# Designing a nanobody against an excisionase family protein

The target is an excisionase family DNA binding domain-containing protein from Actinomycetes.

Target sequence: MTQMAQPARVLYAVTEAMAMLNLSRSQIYELIRSDRLLTVTVGRRRLVPAESITAYVARLVAEAGHGHAA

Starting nanobody, numbered sequentially: DVQLVESGGGSVQAGGSLRLSCAASGRTAIIYAMAWFRQAPGKEREFVVAILRSVGLTSYADSVKGRFTISVDNAKDTVYLQMNSLKPEDTAVYYCAAFWIGSGPGKVYFYWGLGTQVTVSS

Backbone model:
Amino acid sequence: MTQMAQPARVLYAVTEAMAMLNLSRSQIYELIRSDRLLTVTVGRRRLVPAESITAYVARLVAEAGHGHAA
Amino acid sequence: DVQLVESGGGSVQAGGSLRLSCAASGRTAIIYAMAWFRQAPGKEREFVVAILRSVGLTSYADSVKGRFTISVDNAKDTVYLQMNSLKPEDTAVYYCAAFWIGSGPGKVYFYWGLGTQVTVSS
């Protein structure tokens, strides 16, 4: 049974970020390399904080939609 | 092609609530995410909120956090914006947008609705 309020996940795998952002692996790594998507390393794993995903999406959408006429 | 139809706009007094709806139709399977923008007279259109369809992850502008809530009904290809604790500065035309990310970082493509007026009086 799905609860109305569930704890938000704080860290995602790169493959999960790929699905969320509709980006290829190479596109995600280009964003990581260019500091446009912040990540952390836990052991051998590169993980993407939820806050990094939300900041990236908000910036992209705001910039693309700001003042833009269709 | 995707068509977006907003509804639910109107006039309320400060402190009141409104619920906006945006129904998408057409080739909706390509829509990556949906968003709301707003534009007050004489001001640039500004981002309000976006939601990623597949996972429900949301992102709000600071000015509306805690007051506005976006939700999605993927079966109906419809998003809703619940606006609570409305202030006169929320007065604007609210536009629904559907978007997808093209190849390459930073390439975002939008489909826009015609907008719905929200007026908040003191």
């Amino acid at each position: 049974m799905t609860q109305m309020a569930q704890p938000a996940r704080v860290l995602y795998a790169v493959t999960e970020a790929m699905a969320m952002l509709n980006l290829s692996r190479s596109q995600i790594y280009e964003l990581i390399r260019s500091d446009r998507l912040l990540t952390v390393t836990v052991g051998r794993r590169r993980l993407v904080p939820a806050e990094s995903i939300t900041a990236y999406v908000a910036r992209l959408v705001a910039e693309a939609g700001h003042g833009h006429a269709a | 092609d995707v068509q977006l139809v907003e509804s639910g706009g109107g006039s309320v007094q400060a402190g009141g609530s409104l619920r906006l709806s945006c129904a998408a139709s057409g080739r909706t399977a390509i829509i990556y995410a949906m968003a709301w923008f707003r534009q007050a007279p004489g001001k640039e259109r500004e981002f309000v909120v976006a939601i990623l369809r597949s996972v429900g992850l949301t992102s709000y502008a600071d000015s509306v956090k805690g007051r506005f809530t976006i939700s999605v009904d993927n079966a109906k290809d419809t998003v809703y914006l619940q606006m609570n604790s409305l202030k006169p500065e929320d007065t604007a035309v609210y536009y629904c947008a559907a978007f997808w990310i093209g190849s390459g970082p930073g390439k975002v493509y939008f489909y826009w609705g015609l907008g719905t007026q929200v007026t908040v009086s003191s």

All structures and outcomes here come from a prediction model, and real binding may differ.

## Leu52 to Val, Pro105 to Asp

The starting binder, our first baseline, has no reliable placement on the target, so what happens when Leu52 in CDR2 becomes Val and Pro105 in CDR3 becomes Asp? The variant ranks lower. Its placement is also uncertain, leaving no contacts to explain why.

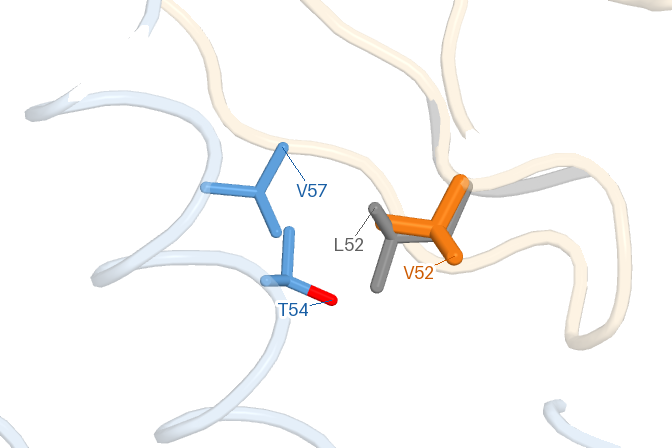
Leu52 to Val near target Thr54 and Val57, with old side chains gray, new ones orange and target residues blue. Only one of the repeated predictions is pictured each time, with dashes for its possible hydrogen bonds; only those that persist from model to model count as bonds in the text.

## Phe110 to Tyr

Does swapping Phe110 in CDR3 to Tyr, adding just a hydroxyl, help? Predicted binding is reduced, and the binder still finds no settled position.

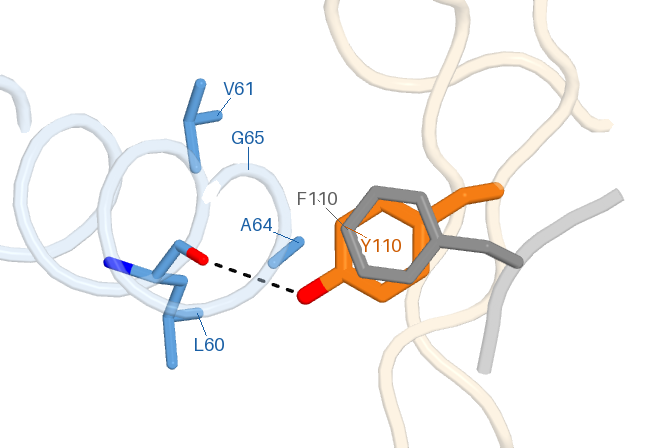
Phe110 to Tyr near target Leu60, Val61, Ala64 and Gly65.

## Tyr32 to Arg, Leu52 to Pro, Ser103 to Asp, Pro105 to Leu

What about changing all three loops, with Tyr32 to Arg, Leu52 to Pro, Ser103 to Asp and Pro105 to Leu? This variant scores below the baseline, again without a dependable interface to interpret.

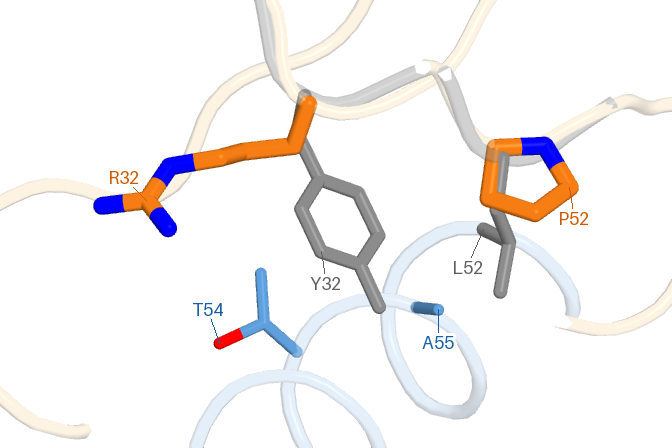
Tyr32 to Arg and Leu52 to Pro, with target Thr54 and Ala55.

## Tyr32 to Trp, Ser59 to Gln, Val108 to Leu, Phe110 to Tyr

How do larger side chains fare, with Tyr32 to Trp in CDR1, Ser59 to Gln in CDR2, and Val108 to Leu and Phe110 to Tyr in CDR3? Predicted binding is improved, and this becomes the baseline.

A defined interface appears. Trp32 hydrogen bonds to the backbone of target Met20 and lies against Leu21, Val57 and Leu60. Gln59 hydrogen bonds to target Thr54 and touches Ala58, Leu108 meets target Leu60 and Val61, and Tyr110 reaches target Ala64 and His68. Covering this largely hydrophobic surface probably helps, though no single swap can take the credit, and Tyr110 alone ranked lower.

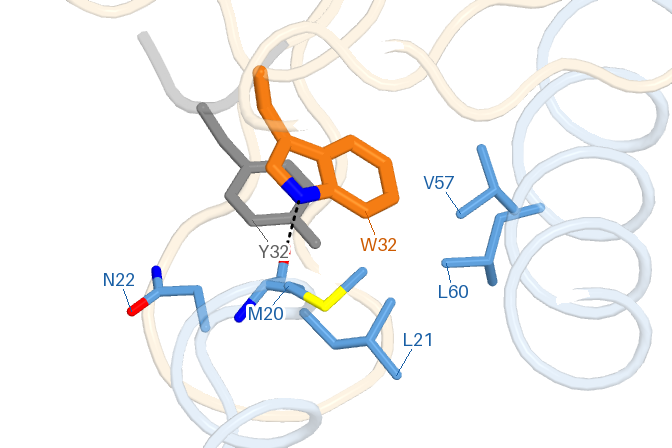
Tyr32 to Trp beside target Met20, Leu21, Asn22, Val57 and Leu60.

## Gly104 to Ile

Gly104 in CDR3 only grazes target Gln27, so would Ile do more? Predicted binding is essentially unchanged, and the baseline stays. Ile104 finds no consistent partner, so its bulk seems to go unused.

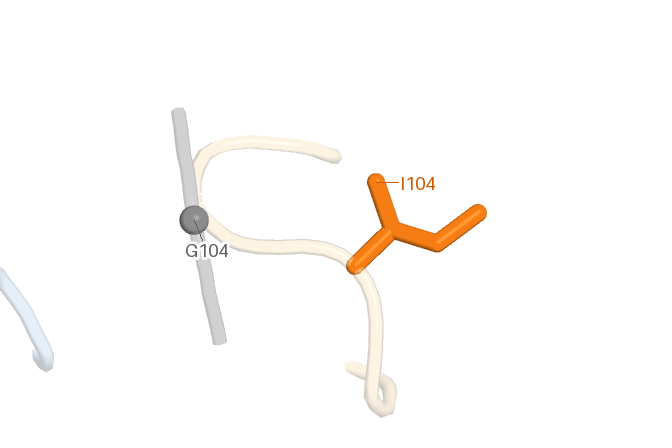
Gly104 to Ile, with no target residue close enough to draw.

## Ile101 to Leu

Ile101 in CDR3 rests against target Asn22; does its isomer Leu behave differently? The two rank about level, and Ile stays. Leu makes the same contact, suggesting that branching matters little here.

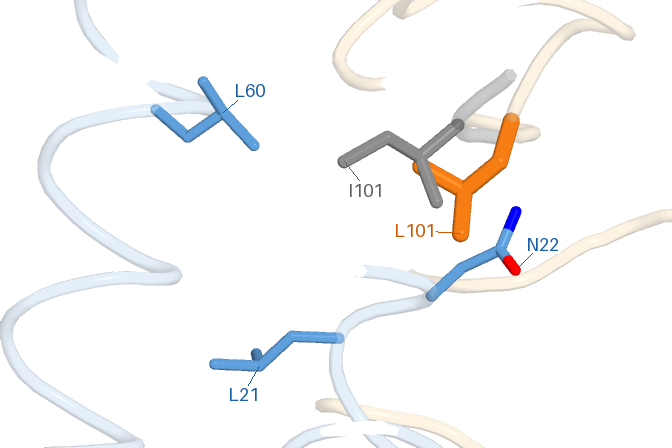
Ile101 to Leu beside target Leu21, Asn22 and Leu60.

## Phe99 to Ser

Phe99 in CDR3 covers target Val61 and Ala64, so what follows from swapping it to Ser? Predicted binding is sharply reduced. The binder loses its defined placement, probably because a small polar side chain cannot replace the ring on this nonpolar patch.

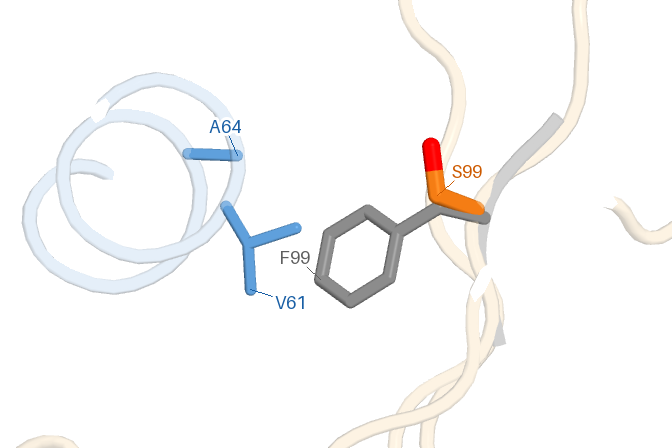
Phe99 to Ser, with target Val61 and Ala64.

## Thr58 to Ala, Trp100 to Ile

Thr58 in CDR2 just brushes target Thr54, and Trp100 in CDR3 has no regular partner. What do Thr58 to Ala and Trp100 to Ile do together? The variant scores above the baseline and replaces it. Neither position gains contacts, but binder Ala50 now meets target Val61, so the benefit may come indirectly, through loop shape.

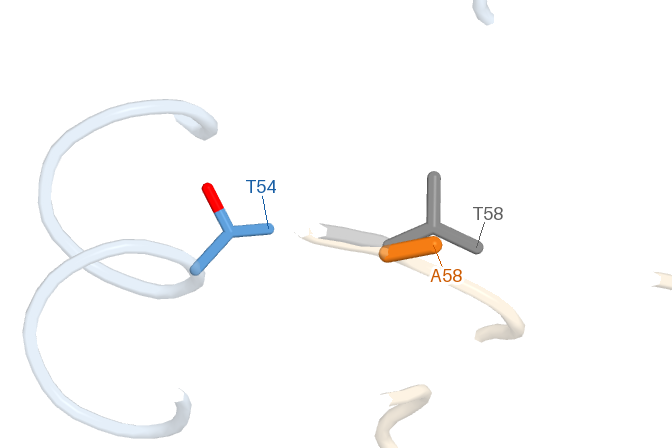
Thr58 to Ala near target Thr54.

## Ile101 to Arg

What if Ile101, still against target Asn22, becomes a long, charged Arg? Predicted binding is improved, and Arg101 is carried forward.

It lies along target Leu23 and hydrogen bonds to Tyr56, plausibly because it combines a nonpolar stem with a polar tip that Ile and Leu lack. Binder Trp32 moves its hydrogen bond from the target's Met20 backbone to that of Leu21 and also touches Tyr56, while binder Leu52 gains target Leu21.

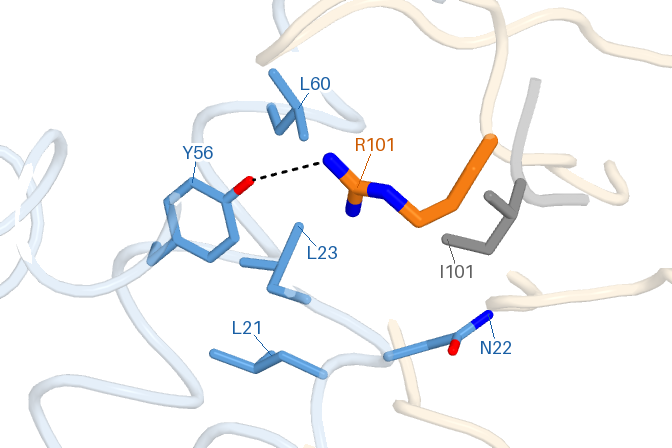
Ile101 to Arg among target Leu21, Asn22, Leu23, Tyr56 and Leu60.

## Leu52 to Ser, Leu57 to Phe, Gln59 to His, Arg101 to Leu

Binder Leu52 contacts target Met20, Leu21 and Val57, Leu57 touches target Thr54, and Gln59 and Arg101 hydrogen bond to target Thr54 and Tyr56, respectively. How does the design take Leu52 to Ser, Leu57 to Phe, Gln59 to His and Arg101 to Leu? It ranks far lower, with no reliable placement. Lost hydrophobic cover and hydrogen bonds may both contribute, but the swaps cannot be separated.

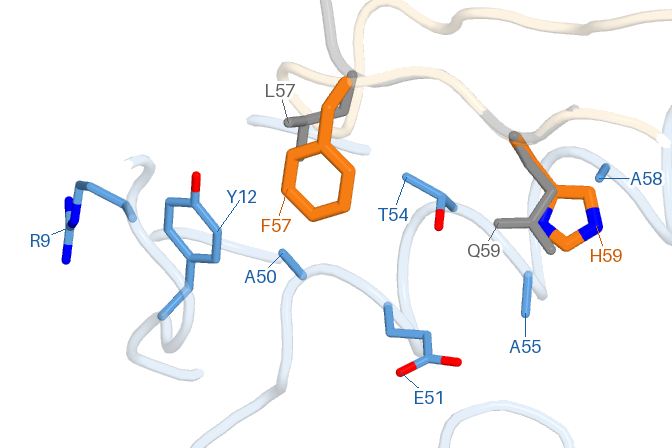
Leu57 to Phe and Gln59 to His, with target residues including Glu51, Thr54, Ala55 and Ala58.

## Leu52 to Ile

Can Ile stand in for Leu52 against target Met20, Leu21 and Val57? Predicted binding is greatly reduced. Ile keeps only Val57, and binder Trp32 and Ser54 lose their hydrogen bonds to the target backbone. Branching nearer the main chain seems a poor fit, so hydrophobicity alone appears insufficient.

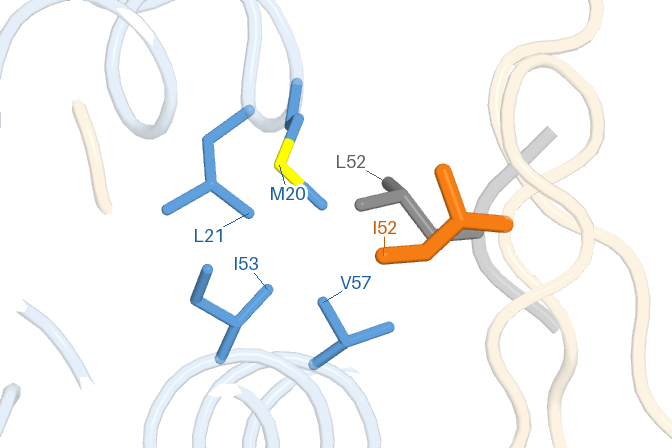
Leu52 to Ile beside target Met20, Leu21, Ile53 and Val57.

## Ala33 to Val

Ala33 in CDR1 lightly touches target Val57 and Val61; would Val serve better? The variant scores below the baseline. Val does press against both, but neighboring Trp32 loses target Tyr56 and returns its hydrogen bond to Met20, while binder Ala50 loses target Val61. The added bulk probably displaces more useful contacts.

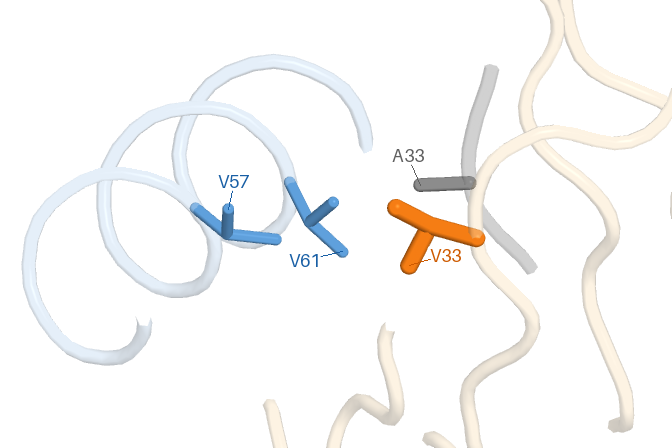
Ala33 to Val beside target Val57 and Val61.

## Ala35 to Arg, Ser54 to Phe

Ala35 in CDR1 skims target Val61, and Ser54 in CDR2 hydrogen bonds to the target's Met20 backbone. What comes of Ala35 to Arg with Ser54 to Phe? The variant ranks far lower and no longer docks convincingly. Arg may crowd a charge against a nonpolar surface, and Phe cannot make the hydrogen bond; either could be responsible.

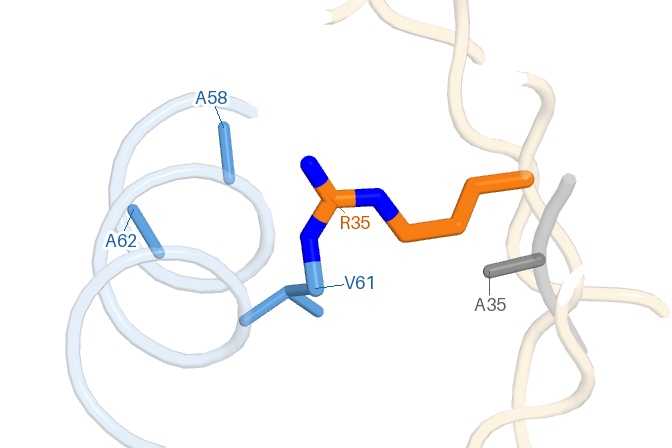
Ala35 to Arg, with target Ala58, Val61 and Ala62.

## Ala50 to Ile

Binder Ala50 in CDR2 sits against target Val61, so how would the larger Ile fare? Predicted binding falls steeply. Ile also reaches target Val57 and Ala58, but the binder shifts, and Trp32 loses its Leu21 hydrogen bond and its contacts with target Tyr56 and Leu60. Ile likely acts as a wedge.

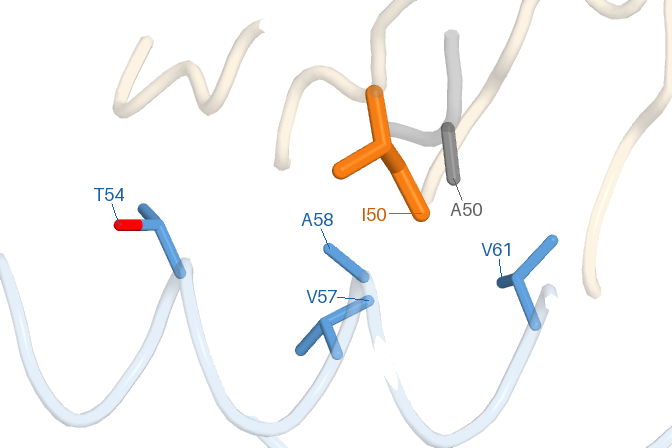
Ala50 to Ile beside target Thr54, Val57, Ala58 and Val61.

## Ser54 to Asp

Ser54 touches target Met20 and hydrogen bonds to its backbone; can Asp do that job? Predicted binding is reduced. Asp makes no lasting contact, and binder Leu52 loses target Leu21. Ser probably donates its hydrogen bond to a backbone carbonyl, which neither charged Asp nor the earlier Phe can do.

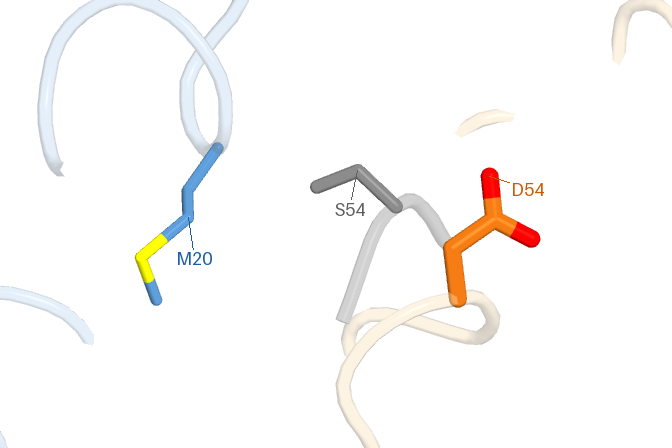
Ser54 to Asp near target Met20.

## Leu57 to Pro, Tyr110 to Ile

Leu57 rests on target Thr54, while Tyr110 touches target Ala64 and hydrogen bonds to His68. What is the effect of Leu57 to Pro with Tyr110 to Ile? The variant ranks lower. Pro only grazes target Glu51 and Thr54, and Ile keeps just Ala64. The binder shifts and gains framework hydrogen bonds to target Gly65 and His66, which apparently fail to offset these losses and the disturbance of Trp32.

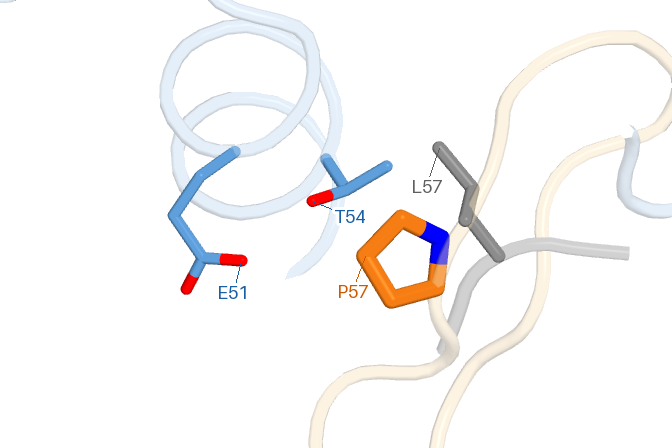
Leu57 to Pro, with target Glu51 and Thr54.

## Ala50 to Ser

What if binder Ala50, against target Val61, becomes Ser? Predicted binding is improved, and the swap is kept. Ser preserves that contact, and binder Gln59 gains a hydrogen bond to the backbone of target Ala55. Ser seems small enough to fit where Ile did not, though the contacts show no direct role for its hydroxyl.

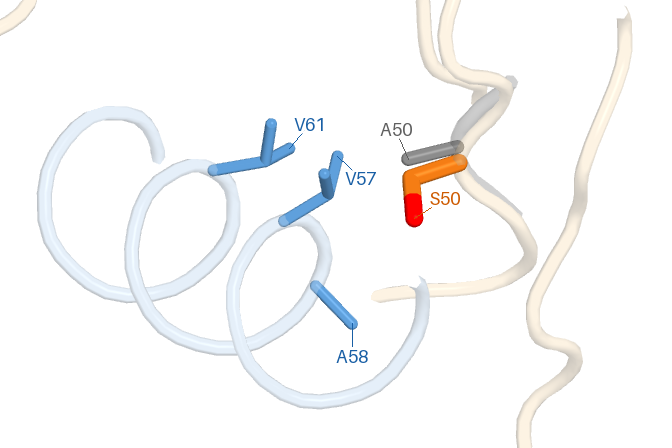
Ala50 to Ser beside target Val57, Ala58 and Val61.

## The resulting design

The Ser50 variant is the best overall, also carrying Trp32, Ala58, Gln59, Ile100, Arg101, Leu108 and Tyr110. It ranks far above the start, with a moderately confident predicted interface.

Final sequence: DVQLVESGGGSVQAGGSLRLSCAASGRTAIIWAMAWFRQAPGKEREFVVSILRSVGLAQYADSVKGRFTISVDNAKDTVYLQMNSLKPEDTAVYYCAAFIRGSGPGKLYYYWGLGTQVTVSS

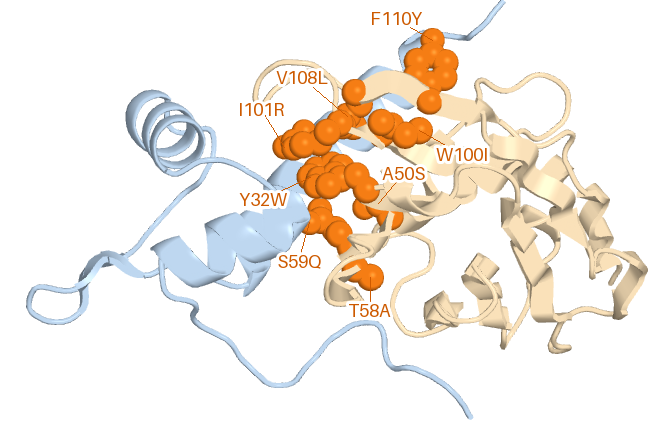
The final complex, with the target pale blue, the binder pale orange and changed side chains as orange spheres.

## What this target wants

The predictions favor hydrophobic cover over the target helix bearing Val57, Leu60, Val61 and Ala64, and over nearby Met20 and Leu21. The binder supplies it through Trp32, Leu52, Phe99 and Leu108, supported by framework Phe37 and Phe47. Single swaps point to a large nonpolar side chain at 99 and Leu rather than Ile at 52.

Around this core, the model favors hydrogen bond donors: binder Trp32 and Ser54 to the target's Leu21 and Met20 backbone, Gln59 to target Thr54 and Ala55, and Arg101 to target Tyr56.

The predictions argue against bulk at binder positions 33 and 50, where Ala and Ser respectively fare best, and against Asp at 54. Extra local contacts are not expected to help when they pull Trp32 out of place.